The target is YafQ, a bacterial mRNA interferase, and the binder is an antibody Fv.

Target sequence: MYTLRMQGKFKRDLKLCAKRGYDMSLMWYAAGMLYETGILPPMYLTHRLKGKFSGYYECHITPDWLLIWYISGNEIVFVSTGTHSDLLDR

Starting design: VH: EVQLVESGAEVKKPGSSVKVSCKASGGTFSNTYISWVRQAPGQGLEWMGRIIVRYGETRYAQKFQGRVTITADESTSTAYMELSSLRSEDTAVYYCARSDFDFAGAAFDYWGQGTTVTVSS VL: QSALTQPASVSGSLGQSVTISCTGTSSDVEIGQFVSWYQQHPGKAPNLMIYDDDRASGVSNRFSGSKSGNTASLTISGLQAEDEADYYCSSLASNLRIVFGGGTKLTVL

Predicted structure:
């Protein structure tokens, strides 16, 4: 089991996703699996980011809905979520 | 308009089980969280657990782990909470509560009317 | 043992302001993620008042929520008789479970 933390940007991103009418249960189902094991089934297409964001993970909640996190010890830190366009503004 | 209607009051003997239903209307049931929150007489609110309806995925408060089972039936838009091995301290009002489209499933914007469960011999 | 600590009671006079605190313990709630506030009148189900720092639909602007460090606060200004009720905070803990504070009885003098 891990502990979960959420960065301020992630909280703002969640509010934006909710306002857009996204099914937030999809994201929190994935968060639950990360809490339990730190990994997601292959259909989430999880991969590590490179370059400036080396050490971060990215997955697809849906084809156009991304979730980004990193792991520090026993802690999963959620960094951001949203569309590719939203994340490009980082 | 979202409404949650719970089943009627129950009187149970110690050692038995109770199953409370919560019928939802006025929204999309499969995209919601249903939580169960109880309140003993003169006491505060106590979160028991929740189900993510789409996945049937549950989480329970540690205090109730092993005694509580939360389920949902999408065909009837009804959630259930079953509490086993009842004791007198389980006497309480049992609420179902819904979190819909809010980003954390942590804000309960719709509540059932409450079901009184009395455990006595 | 509650992971969220609230004062058992607070009081204020009509027209004044009161603040109700909600403090997480270091063992259970490090962040107090998405703290919510509920009002409950006797014999009724709780009502969502504040979610994080937003008022729920239809809630008077006399109610406001704030957070600093590991403490969230509900402030009620311009106290009215109908504000007399029990108030609960809740939070999403780091283990994806919901915790409630012990509740605060507000008395309007």
């Amino acid at each position: 089991m891990y502990t979960l933390r959420m960065q301020g940007k992630f909280k703002r991103d969640l509010k934006l996703c909710a306002k857009r009418g996204y099914d937030m249960s999809l994201m929190w189902y994935a968060a639950g699996m990360l809490y339990e094991t730190g990994i997601l089934p292959p259909m989430y297409l999880t991969h590590r980011l490179k370059g400036k964001f080396s050490g971060y993970y990215e997955c697809h909640i849906t084809p156009d809905w991304l979730l980004i996190w990193y792991i520090s010890g026993n802690e999963i830190v959620f960094v951001s979520t949203g569309t590719h366009s939203d994340l490009l503004d980082r | 308009e979202v409404q949650l209607v719970e089943s009627g009051a129950e009187v149970k003997k110690p050692g038995s089980s109770v199953k409370v239903s919560c019928k939802a209307s006025g929204g999309t049931f499969s995209n919601t969280y249903i939580s169960w929150v109880r309140q003993a007489p003169g006491q505060g609110l106590e979160w028991m657990g929740r189900i993510i309806v789409r996945y049937g995925e549950t989480r329970y408060a540690q205090k109730f782990q092993g005694r509580v089972t939360i389920t949902a039936d999408e065909s009837t838009s009804t959630a259930y909470m079953e509490l086993s091995s009842l004791r007198s301290e389980d006497t309480a009002v049992y609420y179902c509560a819904r979190s819909d489209f809010d980003f954390a499933g942590a804000a309960f914007d719709y509540w059932g009317q409450g079901t009184t469960v009395t455990v006595s011999s | 043992q509650s992971a969220l600590t609230q004062p058992a009671s607070v009081s204020g006079s009509l027209g004044q302001s009161v603040t109700i605190s909600c403090t997480g313990t270091s063992s259970d709630v490090e962040i107090g993620q998405f703290v919510s506030w509920y009002q409950q009148h006797p014999g009724k189900a709780p009502n969502l008042m504040i979610y994080d720092d937003d008022r729920a639909s239809g809630v008077s602007n006399r109610f406001s929520g704030s957070k600093s460090g590991n403490t969230a606060s509900l402030t009620i200004s311009g106290l009215q008789a109908e504000d007399e009720a029990d108030y609960y905070c809740s939070s999403l803990a780091s283990n994806l479970r919901i915790v409630f504070g012990g509740g605060t009885k507000l008395t309007v003098l």

The site spans the target's L4–M6 strand and a helical surface bearing basic K11 and K15 and aromatic W28, Y29 and Y35, with acidic D23 in a loop. Numbering runs sequentially along each chain, without an antibody scheme. All structures and binding effects here are computed, not measured.

## Trial 1

Heavy-chain Y55→R / light-chain I31→M replaces a ring against target L26 and Y29 and an isoleucine against target R5. The variant is predicted to bind about as strongly as the starting design, which is kept. Arginine retains the ring's contacts and pairs with target D23, while methionine loses target R5, so gain and loss may cancel.

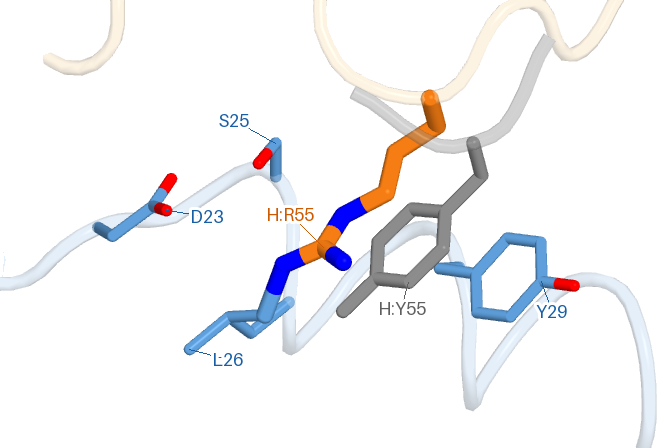
Heavy-chain Y55→R near target D23, S25, L26 and Y29, with the old side chain gray, the new orange and target residues blue. These views use one predicted model apiece and draw its polar contacts as dashes; some don't hold up in repeat predictions, and the text doesn't count them.

## Trial 2

Heavy-chain F103→Q / light-chain S94→Q / light-chain N95→Y alters residues contacting target K15, the L4 backbone and Y35, respectively. Predicted affinity falls sharply. The complex cannot be modelled reliably, so contacts offer no explanation.

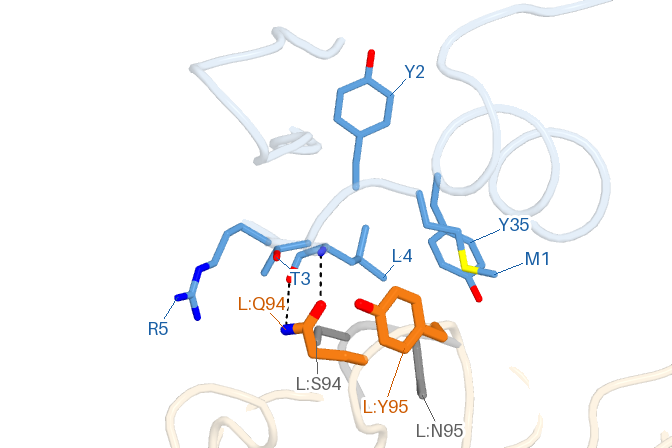
Light-chain S94→Q / N95→Y near target T3, L4, R5 and Y35.

## Trial 3

Heavy-chain Y55→N / D102→S / F103→Y changes the ring against target L26 and Y29, an aspartate grazing M24, and the ring against K15. Afterwards, the binder is expected to bind more weakly. Heavy-chain N55 and Y103 make no lasting contact, and S102 only brushes target A18. Losing the aromatic contacts is a plausible cause.

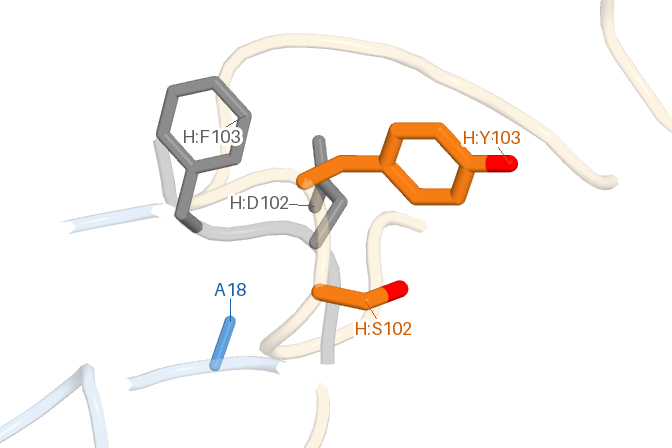
Heavy-chain F103→Y / D102→S near target A18, with the old binder laid onto the new pose.

## Trial 4

Heavy-chain I52→M replaces a branched side chain touching target Y29. With it applied, predicted binding is enhanced, making this the best design so far. Methionine lies against target S25 and W28, and heavy-chain R54 and Y55 gain hydrogen bonds to S25. Its flexibility probably lets the loop settle better, although heavy-chain Y33 loses packing.

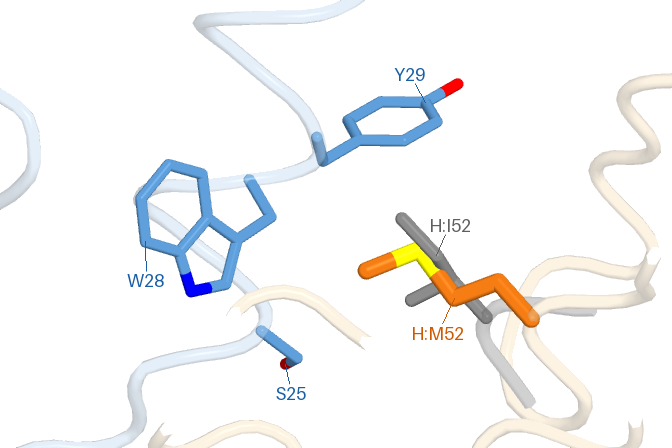
Heavy-chain I52→M near target S25, W28 and Y29.

## Trial 5

Heavy-chain F101→V shrinks a residue that rests on target M24 and S25 and makes a backbone hydrogen bond to W28. Computed affinity stands below that of the best design so far. Valine keeps that bond but loses target M24, and the hydrogen bonds to S25 disappear, suggesting a looser fit in this background.

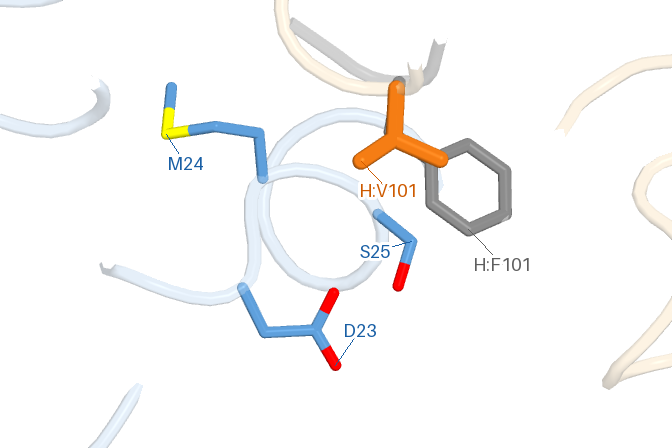
Heavy-chain F101→V near target D23, M24 and S25.

## Trial 6

Heavy-chain Y33→F / light-chain S94→P changes a tyrosine grazing target W28 and a serine bonded backbone to backbone with L4. The pair leaves predicted binding about as is and is not kept. Phenylalanine meets target W28, while proline adds T3 and preserves the L4 bond, which apparently does not require serine.

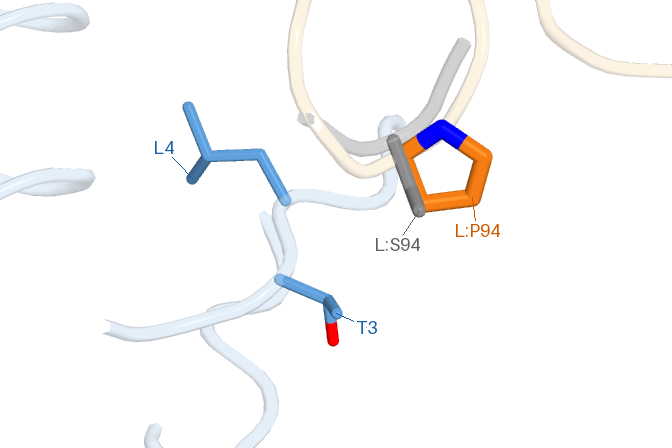
Light-chain S94→P near target T3 and L4.

## Trial 7

Heavy-chain Y33→F alone removes the hydroxyl from the ring skimming target W28. The variant is predicted to bind about as strongly as the best design so far, which stays. The ring contacts W28 more fully, seemingly too small a gain to matter alone.

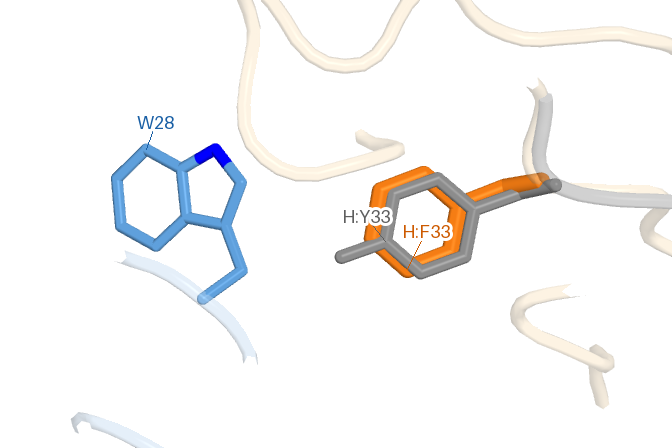
Heavy-chain Y33→F near target W28.

## Trial 8

Heavy-chain F101→L puts an aliphatic side chain where the ring meets target M24 and S25. Modelled affinity falls steeply. The backbone bond to target W28 survives, but the M24 contact and heavy-chain Y55's hydrogen bond to S25 go. Leucine's shape may fit poorly, though the contacts do not explain the size of the drop.

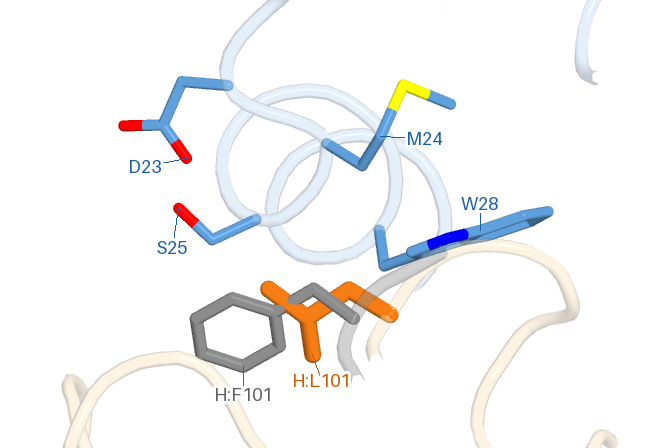
Heavy-chain F101→L near target D23, M24, S25 and W28.

## Trial 9

In heavy-chain T32→S / heavy-chain M52→F / light-chain Q33→E, the threonine has no stable contact, the methionine touches target S25 and W28, and the glutamine grazes M6 and K11. The binder is expected to bind much more weakly. Phenylalanine trades target W28 for Y29, and heavy-chain Y55 loses S25. Glutamate meets target M6 and K11, while serine stays clear. The rigid ring may unsettle its loop, but its effect is not isolated.

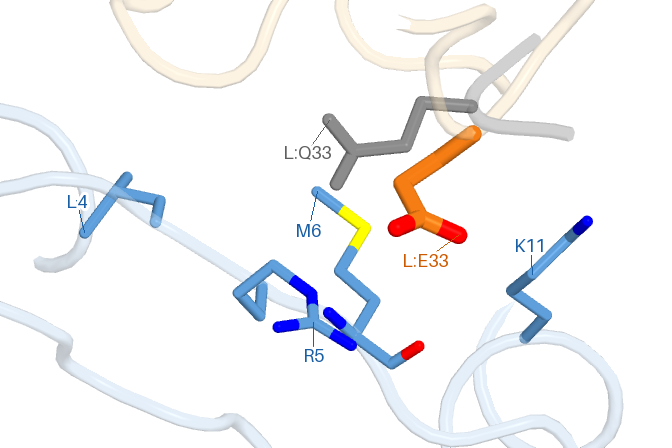
Light-chain Q33→E near target L4, R5, M6 and K11.

## Trial 10

Heavy-chain F103→R adds charge at a position now lacking consistent target contact. Predicted binding is roughly maintained, and the substitution is not kept. Arginine finds no partner either, which probably explains the tolerance.

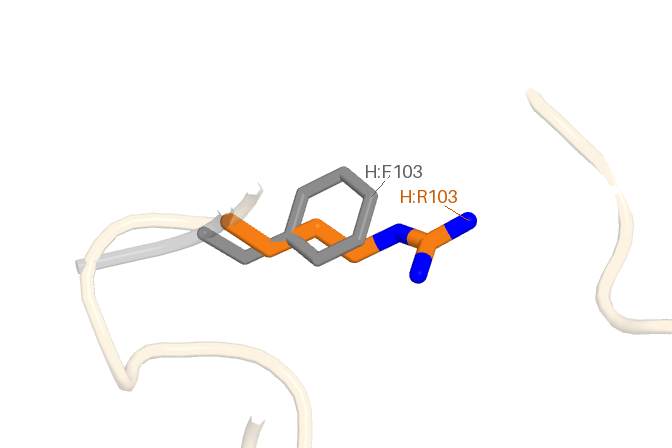
Heavy-chain F103→R, with no target residue close enough to draw.

## Trial 11

Heavy-chain R54→K / light-chain Q33→W replaces an arginine bonded to target D23 and S25 and the glutamine brushing M6 and K11. Computed affinity stands above that of the best design so far, and both are carried forward. Lysine keeps arginine's bonds. Tryptophan spreads across target L4, R5, M6 and W28, with a backbone hydrogen bond to K11. Covering this largely nonpolar patch likely helps, although neither substitution is tested alone.

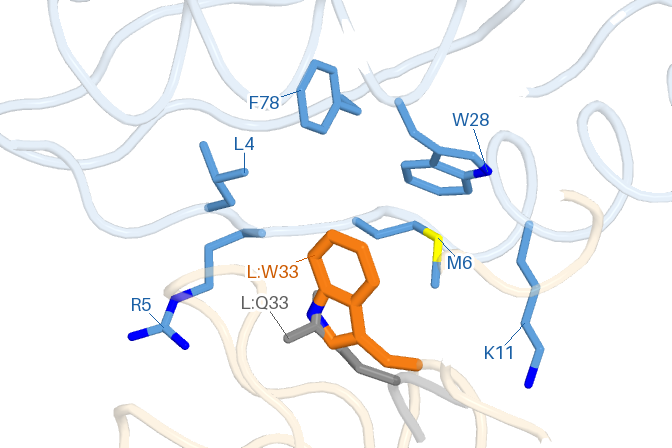
Light-chain Q33→W near target L4, R5, M6, K11, W28 and F78.

## Trial 12

Heavy-chain K54→Y / light-chain R97→K changes the partner of target D23 and S25 and an arginine hydrogen-bonded to Y35. The pair weakens predicted binding. Neither new residue holds a contact, so the lost salt bridge and hydrogen bonds are the likely cost.

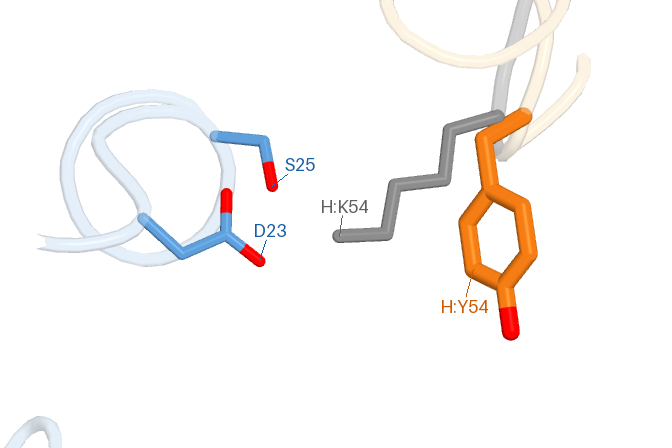
Heavy-chain K54→Y near target D23 and S25.

## Trial 13

Heavy-chain Y33→F / Y55→F / F101→V alters rings that respectively graze target W28, touch S25 and Y29, and touch M24 and S25. The variant is predicted to bind more strongly and becomes the best design so far. Heavy-chain F33 engages target W28, F55 adds target L26, and V101 this time retains target M24. Since Y33→F alone is neutral and F101→V alone unfavorable in an earlier background, the gain may reflect Y55→F or joint repacking.

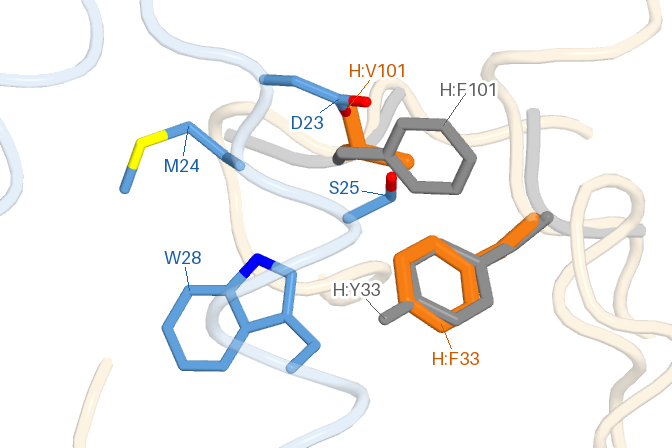
Heavy-chain F101→V / Y33→F near target D23, M24, S25 and W28.

## Trial 14

Light-chain N95→W enlarges a residue resting against target Y35. Predicted affinity falls. Tryptophan makes no stable contact, and light-chain W33 loses target F78, suggesting that the bulk is poorly accommodated.

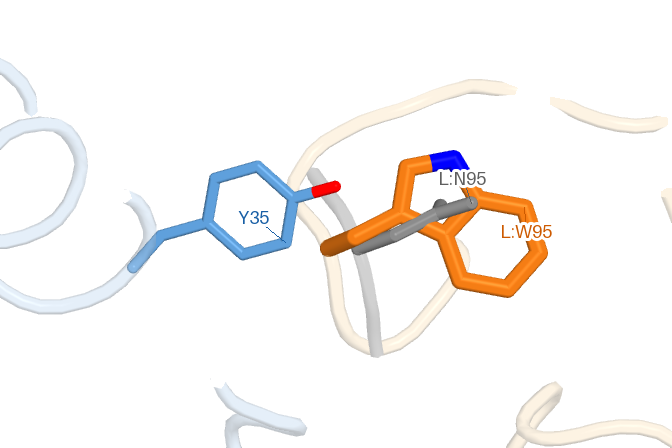
Light-chain N95→W near target Y35.

## Trial 15

Heavy-chain F55→Y / light-chain S94→F / light-chain N95→S changes the ring over target S25, L26 and Y29 and the partners of L4 and Y35. The binder is expected to bind far more weakly. Those contacts persist and phenylalanine adds target T3 and R5, while light-chain F34 loses M6. These shifts do not readily explain so large a loss.

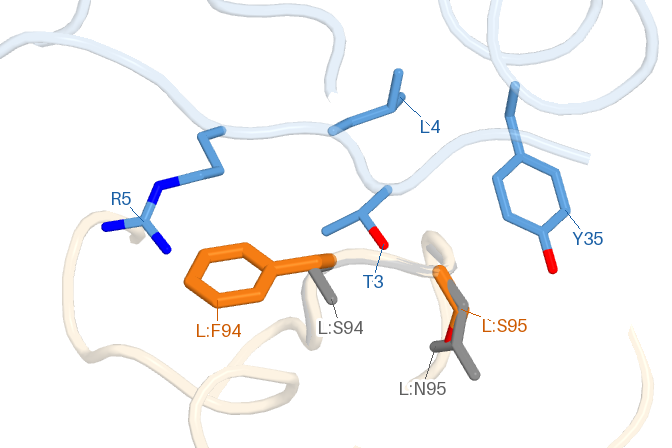
Light-chain S94→F / N95→S near target T3, L4, R5 and Y35.

## Trial 16

Light-chain F34→K / D53→Y replaces a ring against target M6, K11 and L14 and an aspartate paired with K15. With both applied, predicted binding is greatly reduced. No dependable structure emerges, but adding positive charge and removing an acid beside target lysines is plausibly unfavorable, as is losing the ring.

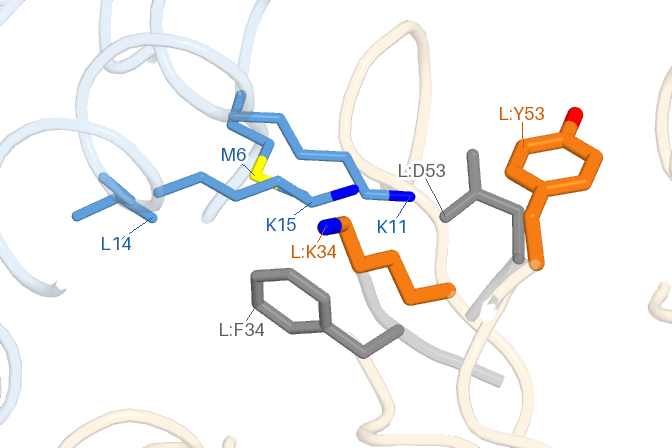
Light-chain F34→K / D53→Y laid onto the earlier design's pose, near target M6, K11, L14 and K15.

## Trial 17

Heavy-chain F33→I / K54→Y changes the partners of target W28 and D23. Computed affinity stands below that of the best design so far. Neither replacement stays in contact, and heavy-chain M52 loses target S25 and Y29. As in trial 12, the missing salt bridge may contribute.

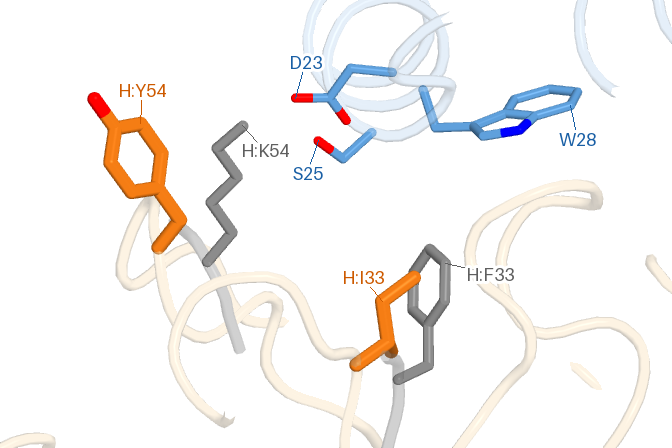
Heavy-chain K54→Y / F33→I near target D23, S25 and W28.

## Trial 18

Heavy-chain F55→W enlarges the ring on target S25, L26 and Y29. This leaves predicted binding essentially as is, and phenylalanine stays. Tryptophan still covers target L26 and Y29 and hydrogen-bonds to S25, so it apparently does equivalent work.

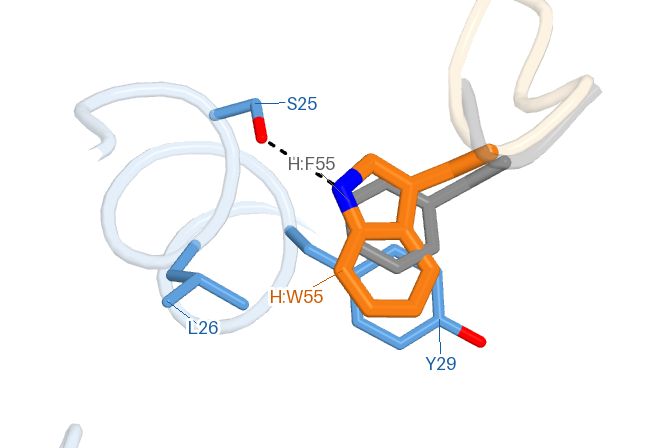
Heavy-chain F55→W near target S25, L26 and Y29.

## Final design

The overall best comes from trial 13 and is predicted to bind far better than the start, with a confidently modelled interface. It carries heavy-chain Y33→F / I52→M / R54→K / Y55→F / F101→V and light-chain Q33→W.

Final sequence: VH: EVQLVESGAEVKKPGSSVKVSCKASGGTFSNTFISWVRQAPGQGLEWMGRIMVKFGETRYAQKFQGRVTITADESTSTAYMELSSLRSEDTAVYYCARSDVDFAGAAFDYWGQGTTVTVSS VL: QSALTQPASVSGSLGQSVTISCTGTSSDVEIGWFVSWYQQHPGKAPNLMIYDDDRASGVSNRFSGSKSGNTASLTISGLQAEDEADYYCSSLASNLRIVFGGGTKLTVL

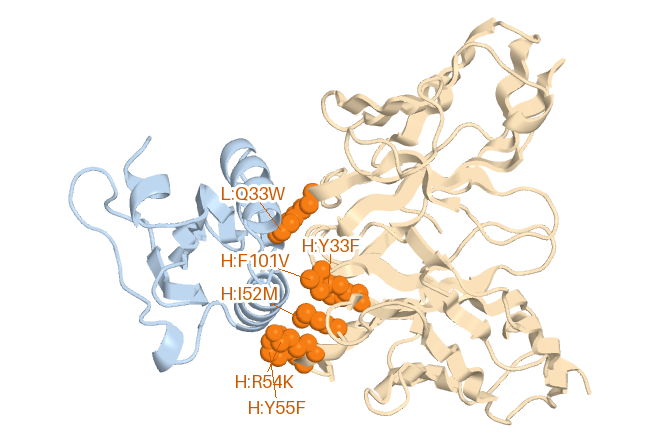
The final complex, with the target pale blue, the binder pale orange and side chains that differ from the start as orange spheres.

## What this target wants

The predictions favor hydrophobic coverage of the target's M24–Y29 stretch, using flexible methionine at heavy-chain 52 and aromatic rings at heavy-chain 33 and 55. Heavy-chain 101 fares best when it reaches target M24, which valine does only in a suitable background. On the light chain, W33 and F34 supply large rings for the patch around target L4, M6 and L14.

Around this core, the predictions favor complementary charges: a basic heavy-chain 54 for target D23, heavy-chain R59 for target E36, and acidic light-chain 52 and 53 for the target's K11/K15 patch. Light-chain 94 holds target L4 through its backbone, as serine or proline, while light-chain N95 and R97 meet target Y35.

They disfavor leucine at heavy-chain 101 and tryptophan at light-chain 95. Tyrosine at heavy-chain 54, phenylalanine at heavy-chain 52 and lysine at light-chain 34 also look worth avoiding, though each appears only alongside other substitutions.